Side-chain recognition between a minibinder and Vibrio cholerae Crl

The starting design is a helical minibinder of 67 residues directed at the sigma factor-binding protein Crl of Vibrio cholerae serotype O1. All structures and binding outcomes here are computed predictions, and none has been measured in the laboratory.

Target sequence: MSEMTKTPTHYRLLSTLKAMGPYLREGQCSERFYLFDCLASCVNDKKSPEKREFWGWWMELTQNEQEMSACYHIGRYTLAGDWVAEAIPESAQAEVNHTQAEFHKKLVKTLRERFEISVTVSTESAPFA

Starting design: MEEIRRLYREKIEAMMRFYGVKDISEELLERAVEEAREKVRRKGFSPEIGYRYLDYLARPIVQRLAQ

Computed backbone of the complex, before any changes:
Amino acid sequence: MSEMTKTPTHYRLLSTLKAMGPYLREGQCSERFYLFDCLASCVNDKKSPEKREFWGWWMELTQNEQEMSACYHIGRYTLAGDWVAEAIPESAQAEVNHTQAEFHKKLVKTLRERFEISVTVSTESAPFA
Amino acid sequence: MEEIRRLYREKIEAMMRFYGVKDISEELLERAVEEAREKVRRKGFSPEIGYRYLDYLARPIVQRLAQ
């Protein structure tokens, strides 16, 4: 039985983070490491569906006891299913910033309220757009 | 397939809760899921590719319901 005020198990964290919205990439998570990403806007919606890429962000959440470090990156989700860090066009900045800001706010609140885990943004994190 | 339809429903429900959609009923959830699946079909995505991009495709639908 995991205590609500103690360091939760990996699987309890995973379950909570998965329920927060569509952003958790469960298959790329491991003990003390959780990967999120967001496809914010399409690079070129005139391409066939299977050839479309997306501007967005991904975030690596690393746990050290009751503290988590969030490191955000901004870029492009490629056809290979990989992110590459790169500058995004002005037309994509609003949606990337909005989705990232909304997610971060809820992430911090959820982890604080459910587990008393604090979240800090890594010095290596990309500035919010 | 039936598993991908269930995955759509699961993700749409999580999005509805994330954006604060109130009074989520089975009927509302089913309508949101169907609207998202129709958008996937209309945009020419296969169900699998549509699922991979569902956070993008369904975001406007869910945000509208949260208003």

The binder meets Crl mainly with its first and third helices. On helix 1, A14 and M15 lie against the target's loop residues G21 and P22, and Y19 hydrogen bonds to target Y23. Binder F18 rests between this loop and a target helix, touching G21, Y23, F103 and K106. Binder E10 forms a salt bridge with target K18, while binder K11 sits near the like charge of target R25.

On helix 3, Y53 and Y56 cover a patch of target strands around L39 and F54. Binder D55 pairs with target R25, and binder R59 with target E95. At the edge, F45 in a binder loop leans on target P49.

Each trial alters the template, meaning the best design so far, and is judged against it.

Trial 1. For F45M, the model expects that binding probably falls. The phenylalanine ring offers a flat face to target P49, a common way of recognizing proline. Methionine is nonpolar but flexible, and may fit that surface less well, although the variant cannot be placed reliably enough to tell.

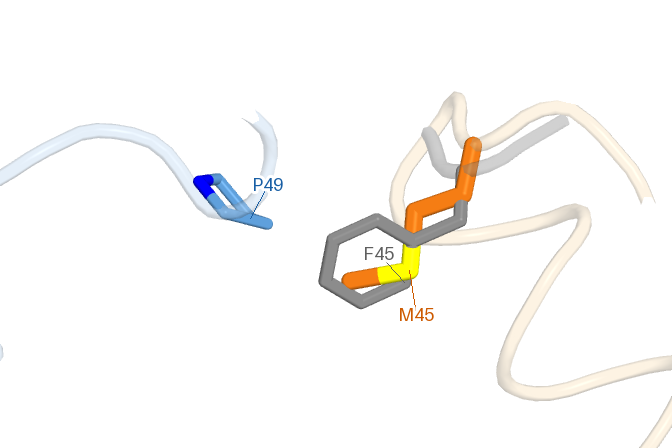
F45M near target P49, with the old side chain in gray, the new one in orange and target residues in blue. These views use one predicted model apiece and draw its polar contacts as dashes; the description keeps to bonds found in a majority of the models.

Trial 2. The computed verdict on F18E+D55N is reduced binding. One substitution puts a charge where a ring lay against target Y23 and F103, and the other removes the charge that paired with target R25. Either could be costly, and the uncertain complex does not separate them.

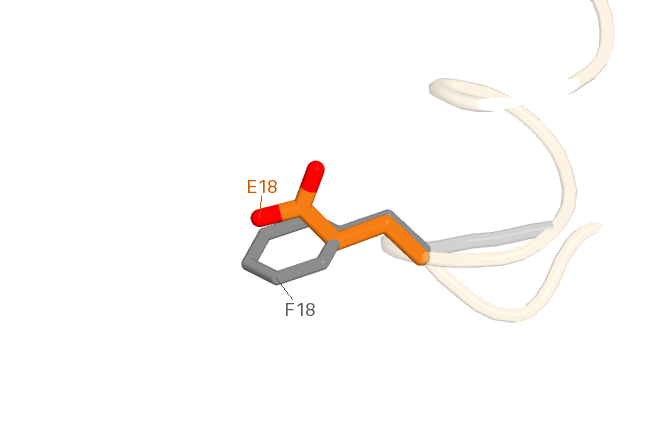
F18E, with the old binder overlaid on the new pose and no target residue near enough to draw.

Trial 3. R52M: a worse binder, by prediction. Binder R52, on helix 3, only grazes target L39 and Y77, so its contacts do not account for the loss. The methionine variant has no dependable placement. Arginine's charge or hydrogen bonding may matter more than the starting structure suggests.

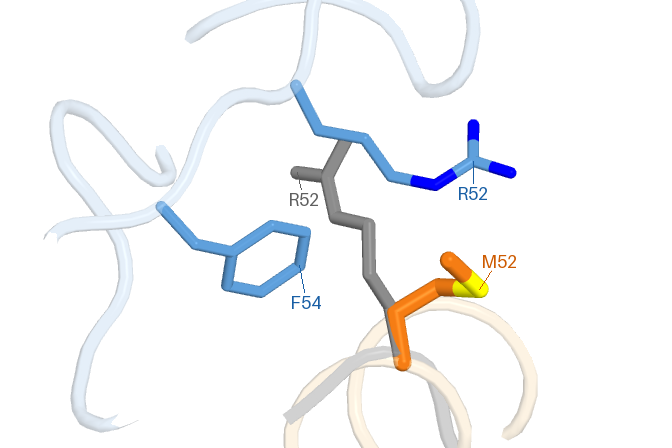
Binder R52M with the target's own R52 and F54, the old binder overlaid on the new pose.

Trial 4. There is reason to expect that F18V makes binding to the target weaker. Valine keeps the position nonpolar, but it is short and branches next to the backbone, which suits a helix poorly. It plausibly cannot span the space from target G21 and Y23 to F103 and K106, though its contacts are unresolved.

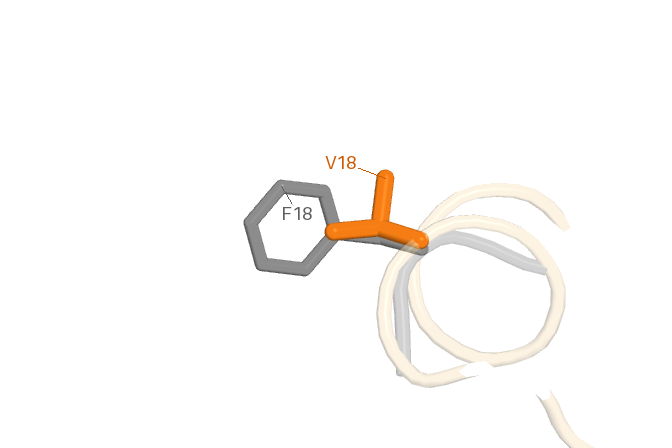
F18V, with the old binder superimposed on the new pose and no target residue within drawing range.

Trial 5. M15Y+R52L is predicted to be probably unfavorable for binding. A bulky ring replaces the pliable methionine against target P22, and binder position 52 again loses its charge. No clear binding mode emerges. The result agrees with trial 3, but the share due to M15Y is unknown.

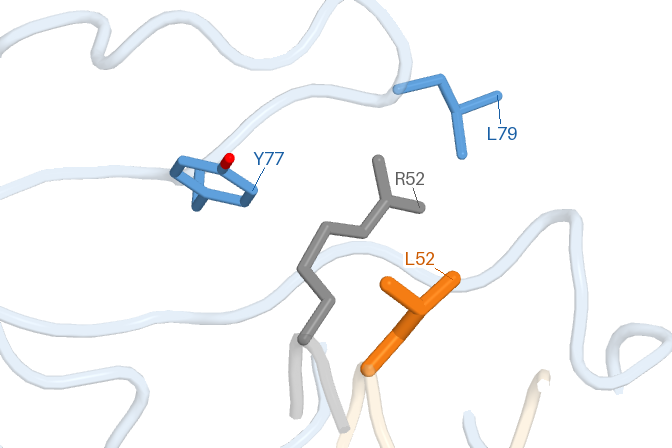
The binder's R52L beside target Y77 and L79.

Trial 6. For R52L+D55F, the model expects binding to fall. Two charged residues a turn apart on helix 3 become hydrophobic, which rules out the salt bridge from binder D55 to target R25. The variant docks uncertainly, suggesting that nonpolar surface here does not make up for the lost polar groups.

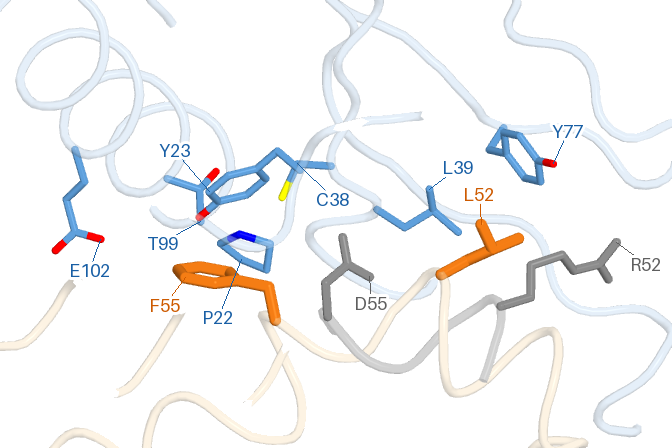
R52L+D55F among target P22, Y23, C38, L39, Y77, T99 and E102.

Trial 7. The predicted verdict on D55W is reduced binding. Position 55 now changes alone, from a small acid paired with target R25 to the largest aromatic side chain. Lost charge and crowding are both reasonable explanations, and the modelled complex is too doubtful to choose between them.

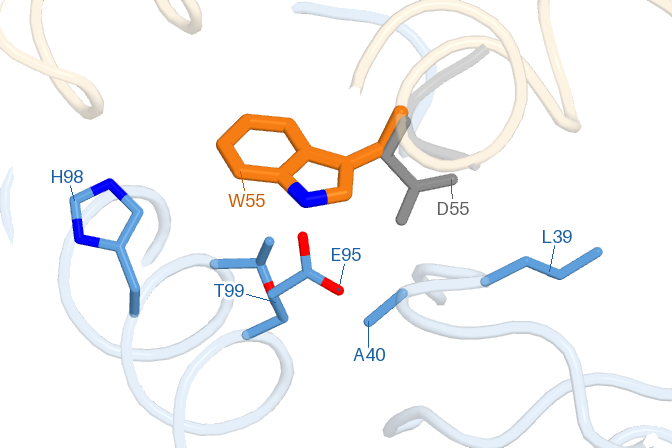
D55W with target L39, A40, E95, H98 and T99, the old binder overlaid on the new pose.

Trial 8. F45I: probably a worse binder, according to the model. Isoleucine replaces the ring on target P49, and the binder's position becomes ill defined. Together with F45M, this tentatively suggests that the site prefers an aromatic face to hydrophobicity alone.

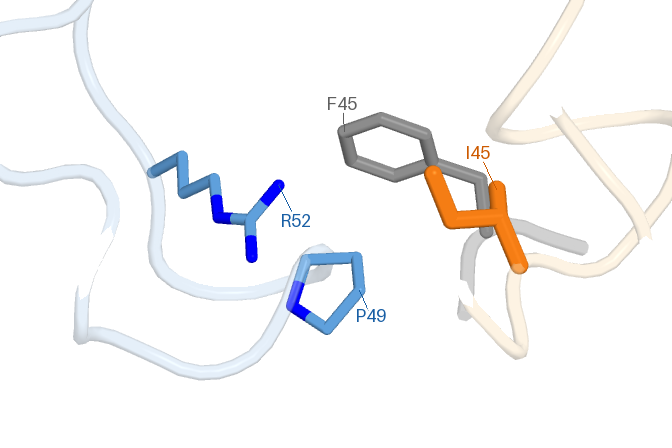
F45I beside target P49 and R52.

Trial 9. There is reason to expect that Y53F weakens binding. Binder Y53 lies on target L39, F54 and Y77, and phenylalanine lacks only its hydroxyl. Yet the variant finds no settled placement. No hydrogen bond to the target is seen for that hydroxyl, so the contacts leave the result unexplained.

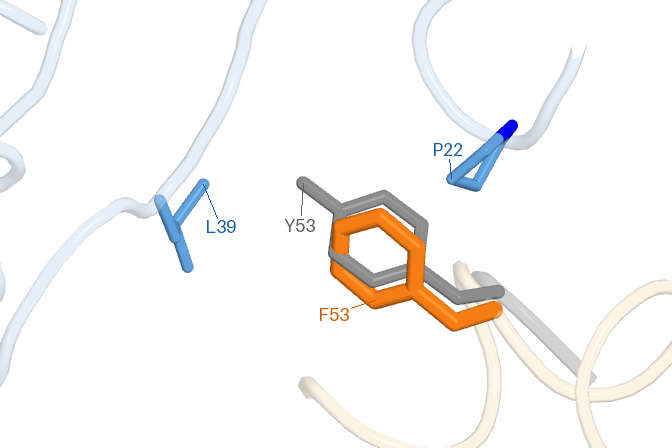
Y53F with target P22 and L39, the old binder superimposed on the new pose.

Trial 10. R52F+Y53F is computed to be unfavorable for binding. Adjacent phenylalanines might seem suited to target L39, F54 and Y77, but they yield no trustworthy complex. Both positions have already fared poorly when changed singly, and a ring at binder position 52 does not rescue Y53F.

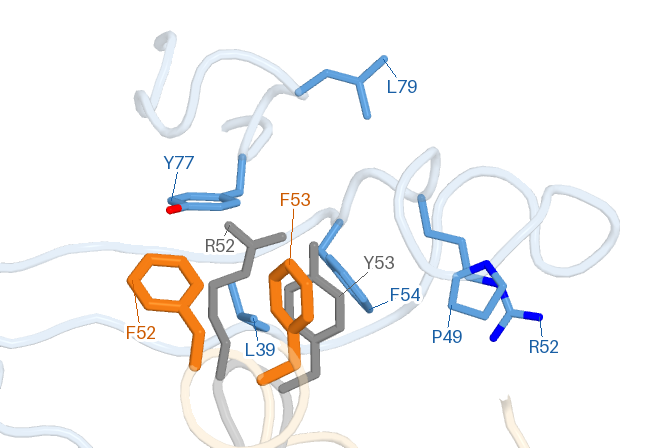
The binder's R52F+Y53F with target L39, P49, R52, F54, Y77 and L79.

Trial 11. For Y53M, the model expects binding to hold. Methionine keeps target L39 and F54, gives up Y77 and reaches S41 and C42. The binder shifts, gaining hydrogen bonds from its K11 to target Y23 and its Y19 to target E102, plus a backbone hydrogen bond between its K43 and target R52. Neither ring nor hydroxyl is therefore essential, and a flexible chain may allow an adjustment that phenylalanine cannot. With no net gain, the starting design remains the template.

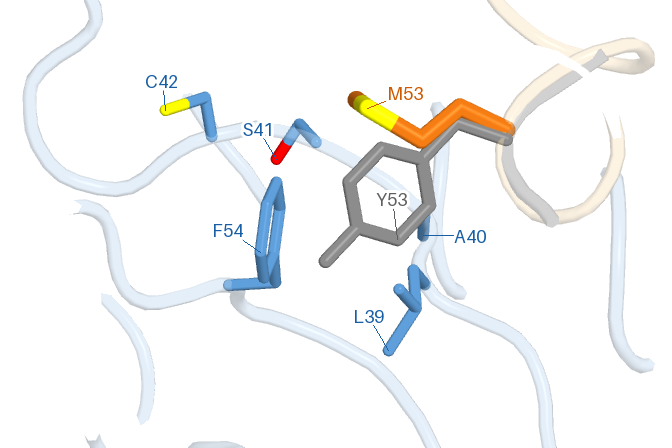
Y53M with target L39, A40, S41, C42 and F54, the old binder overlaid on the new pose.

Trial 12. The computed verdict on F18L is greatly improved binding. Leucine retains target G21, Y23 and K106, while the contact with F103 and the backbone hydrogen bond to K106 drop away. The gains lie elsewhere: binder R17 now makes a backbone hydrogen bond with target K106, binder A14 touches target A19, and binder D55 meets target Y23. Leucine reaches further than valine and favors a helix, and it may let its neighbors seat more closely. F18L enters the template.

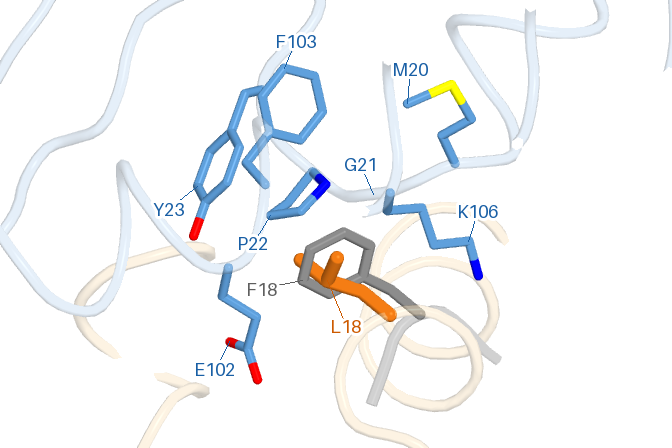
F18L among target M20, G21, P22, Y23, E102, F103 and K106.

Trial 13. L18Y: no appreciable change in predicted binding. Tyrosine adds contacts with target P22, E102 and F103, hydrogen bonds to the F103 backbone, and restores this position's backbone bond with K106. Binder Y56 also gains target A40. In exchange, binder A14 leaves target A19 and G21, and binder R17 loses its hydrogen bond. Local gains appear to be offset along the helix, and the template keeps leucine.

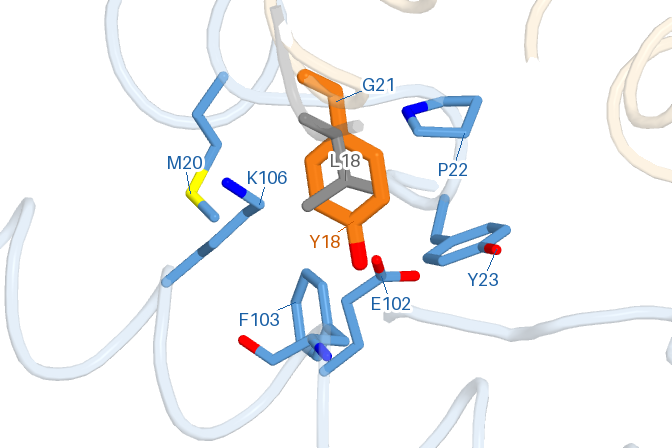
L18Y among target M20, G21, P22, Y23, E102, F103 and K106.

Trial 14. There is reason to expect that K43L makes binding slightly stronger. Binder K43, on helix 2, only brushes target P49 and R52, and leucine keeps just a faint contact with P49. Packing explains little, but removing a positive charge near target R52 may ease a mild repulsion. The template now carries F18L+K43L.

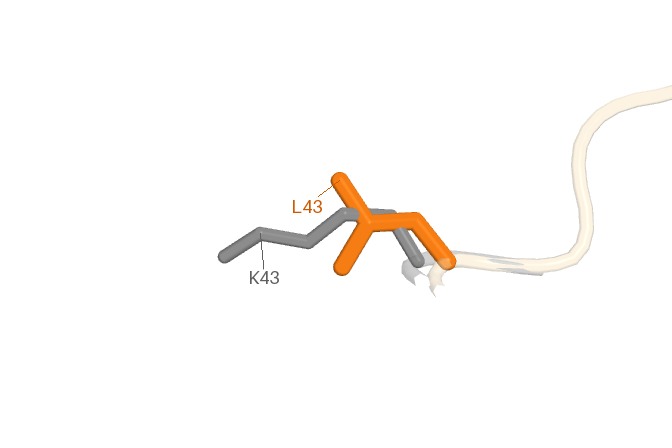
K43L, with no target residue close enough to be drawn.

Trial 15. R59Y is predicted to be strongly unfavorable for binding. Binder R59 hydrogen bonds to the backbone of target L39 and A40, forms a salt bridge with E95 and lies against T99. Tyrosine has neither the charge nor the several hydrogen bond donors needed for this network. The model can no longer place the binder with confidence, which suggests that the arginine is an anchor, and it is retained.

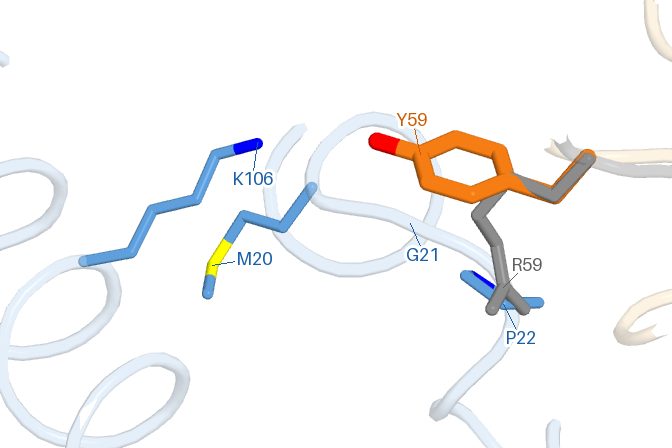
R59Y with target M20, G21, P22 and K106, the old binder superimposed on the new pose.

Trial 16. For L18Y+F45Y, the model expects binding to fall sharply. In the current template, L18 touches target G21, Y23, F103 and K106, and F45 touches target P49 and R52. The variant sits differently: Y18 has no consistent partner, while Y45 moves onto target L39 and F54 and hydrogen bonds to the L39 backbone. L18Y was neutral on the previous template and F45Y has not been tried alone, so neither can be singled out. Neither is carried forward.

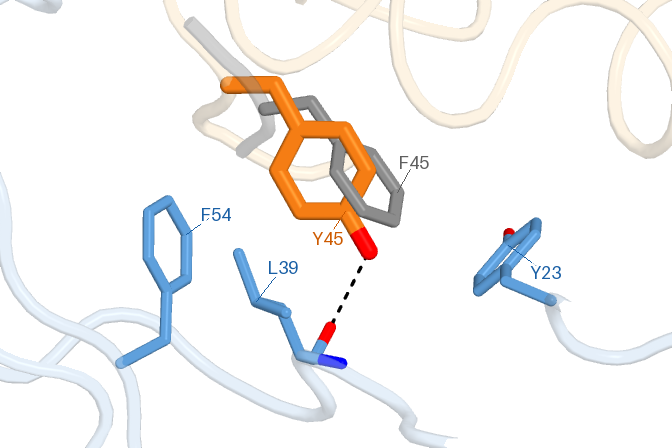
F45Y with target Y23, L39 and F54, the old binder overlaid on the new pose.

Trial 17. The predicted verdict on L43E+F45Y is slightly improved binding. Here Y45 keeps its ring on target P49 and hydrogen bonds to target R52. Binder E43 only skims those two residues, though its negative charge may suit the nearby arginine. The gain belongs to the pair, and both enter the template. Tyrosine at 45 is evidently acceptable in this setting, so the loss in trial 16 seems to depend on the accompanying residues.

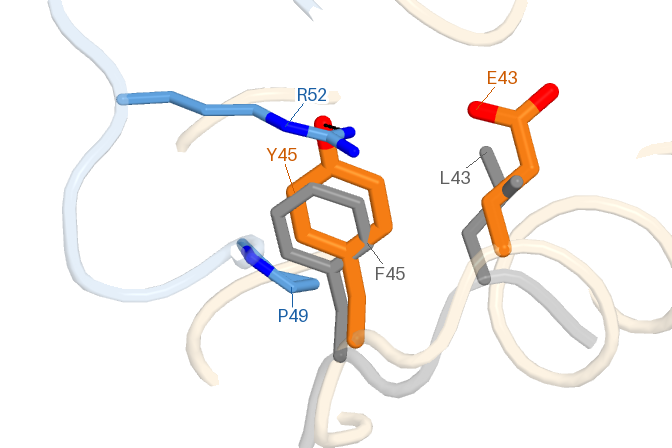
L43E+F45Y beside target P49 and R52.

The best design overall is F18L+K43E+F45Y relative to the start. Its interface is modelled with confidence, and it is predicted to bind far better than the starting design, with F18L providing the largest step.

Final design: MEEIRRLYREKIEAMMRLYGVKDISEELLERAVEEAREKVRREGYSPEIGYRYLDYLARPIVQRLAQ

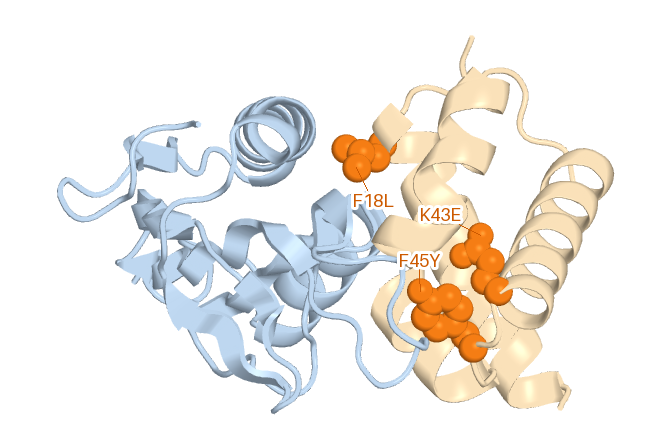
The whole final complex, with the target in pale blue, the binder in pale orange and side chains that differ from the start as orange spheres.

On helix 1, the predictions favor a nonpolar face of A14, M15 and L18 over the target stretch from A19 to Y23, with binder E10 paired to target K18. Leucine at binder position 18 does much better than phenylalanine, and valine does worse. Tyrosine matches leucine as a single substitution, but fares badly together with F45Y.

On helix 3, they favor hydrophobic cover for target L39 and F54, flanked by charged residues. Binder Y56 and Y53 supply the cover, and position 53 tolerates methionine but not phenylalanine. Binder R59 is best kept for target E95 and the backbone of L39 and A40. In the final complex, binder R52 forms a salt bridge with target D37 and a hydrogen bond with Y77, despite lying near target R25. Binder D55 there rests against target P22, Y23 and L39 and hydrogen bonds to the L39 backbone. Every variant that removes the charge at binder position 52, 55 or 59 is predicted, with varying certainty, to bind less well.

At the edge formed by target P49 and R52, the predicted preferences are milder: an aromatic ring at binder position 45 and no positive charge at 43, with tyrosine and glutamate the best combination tried.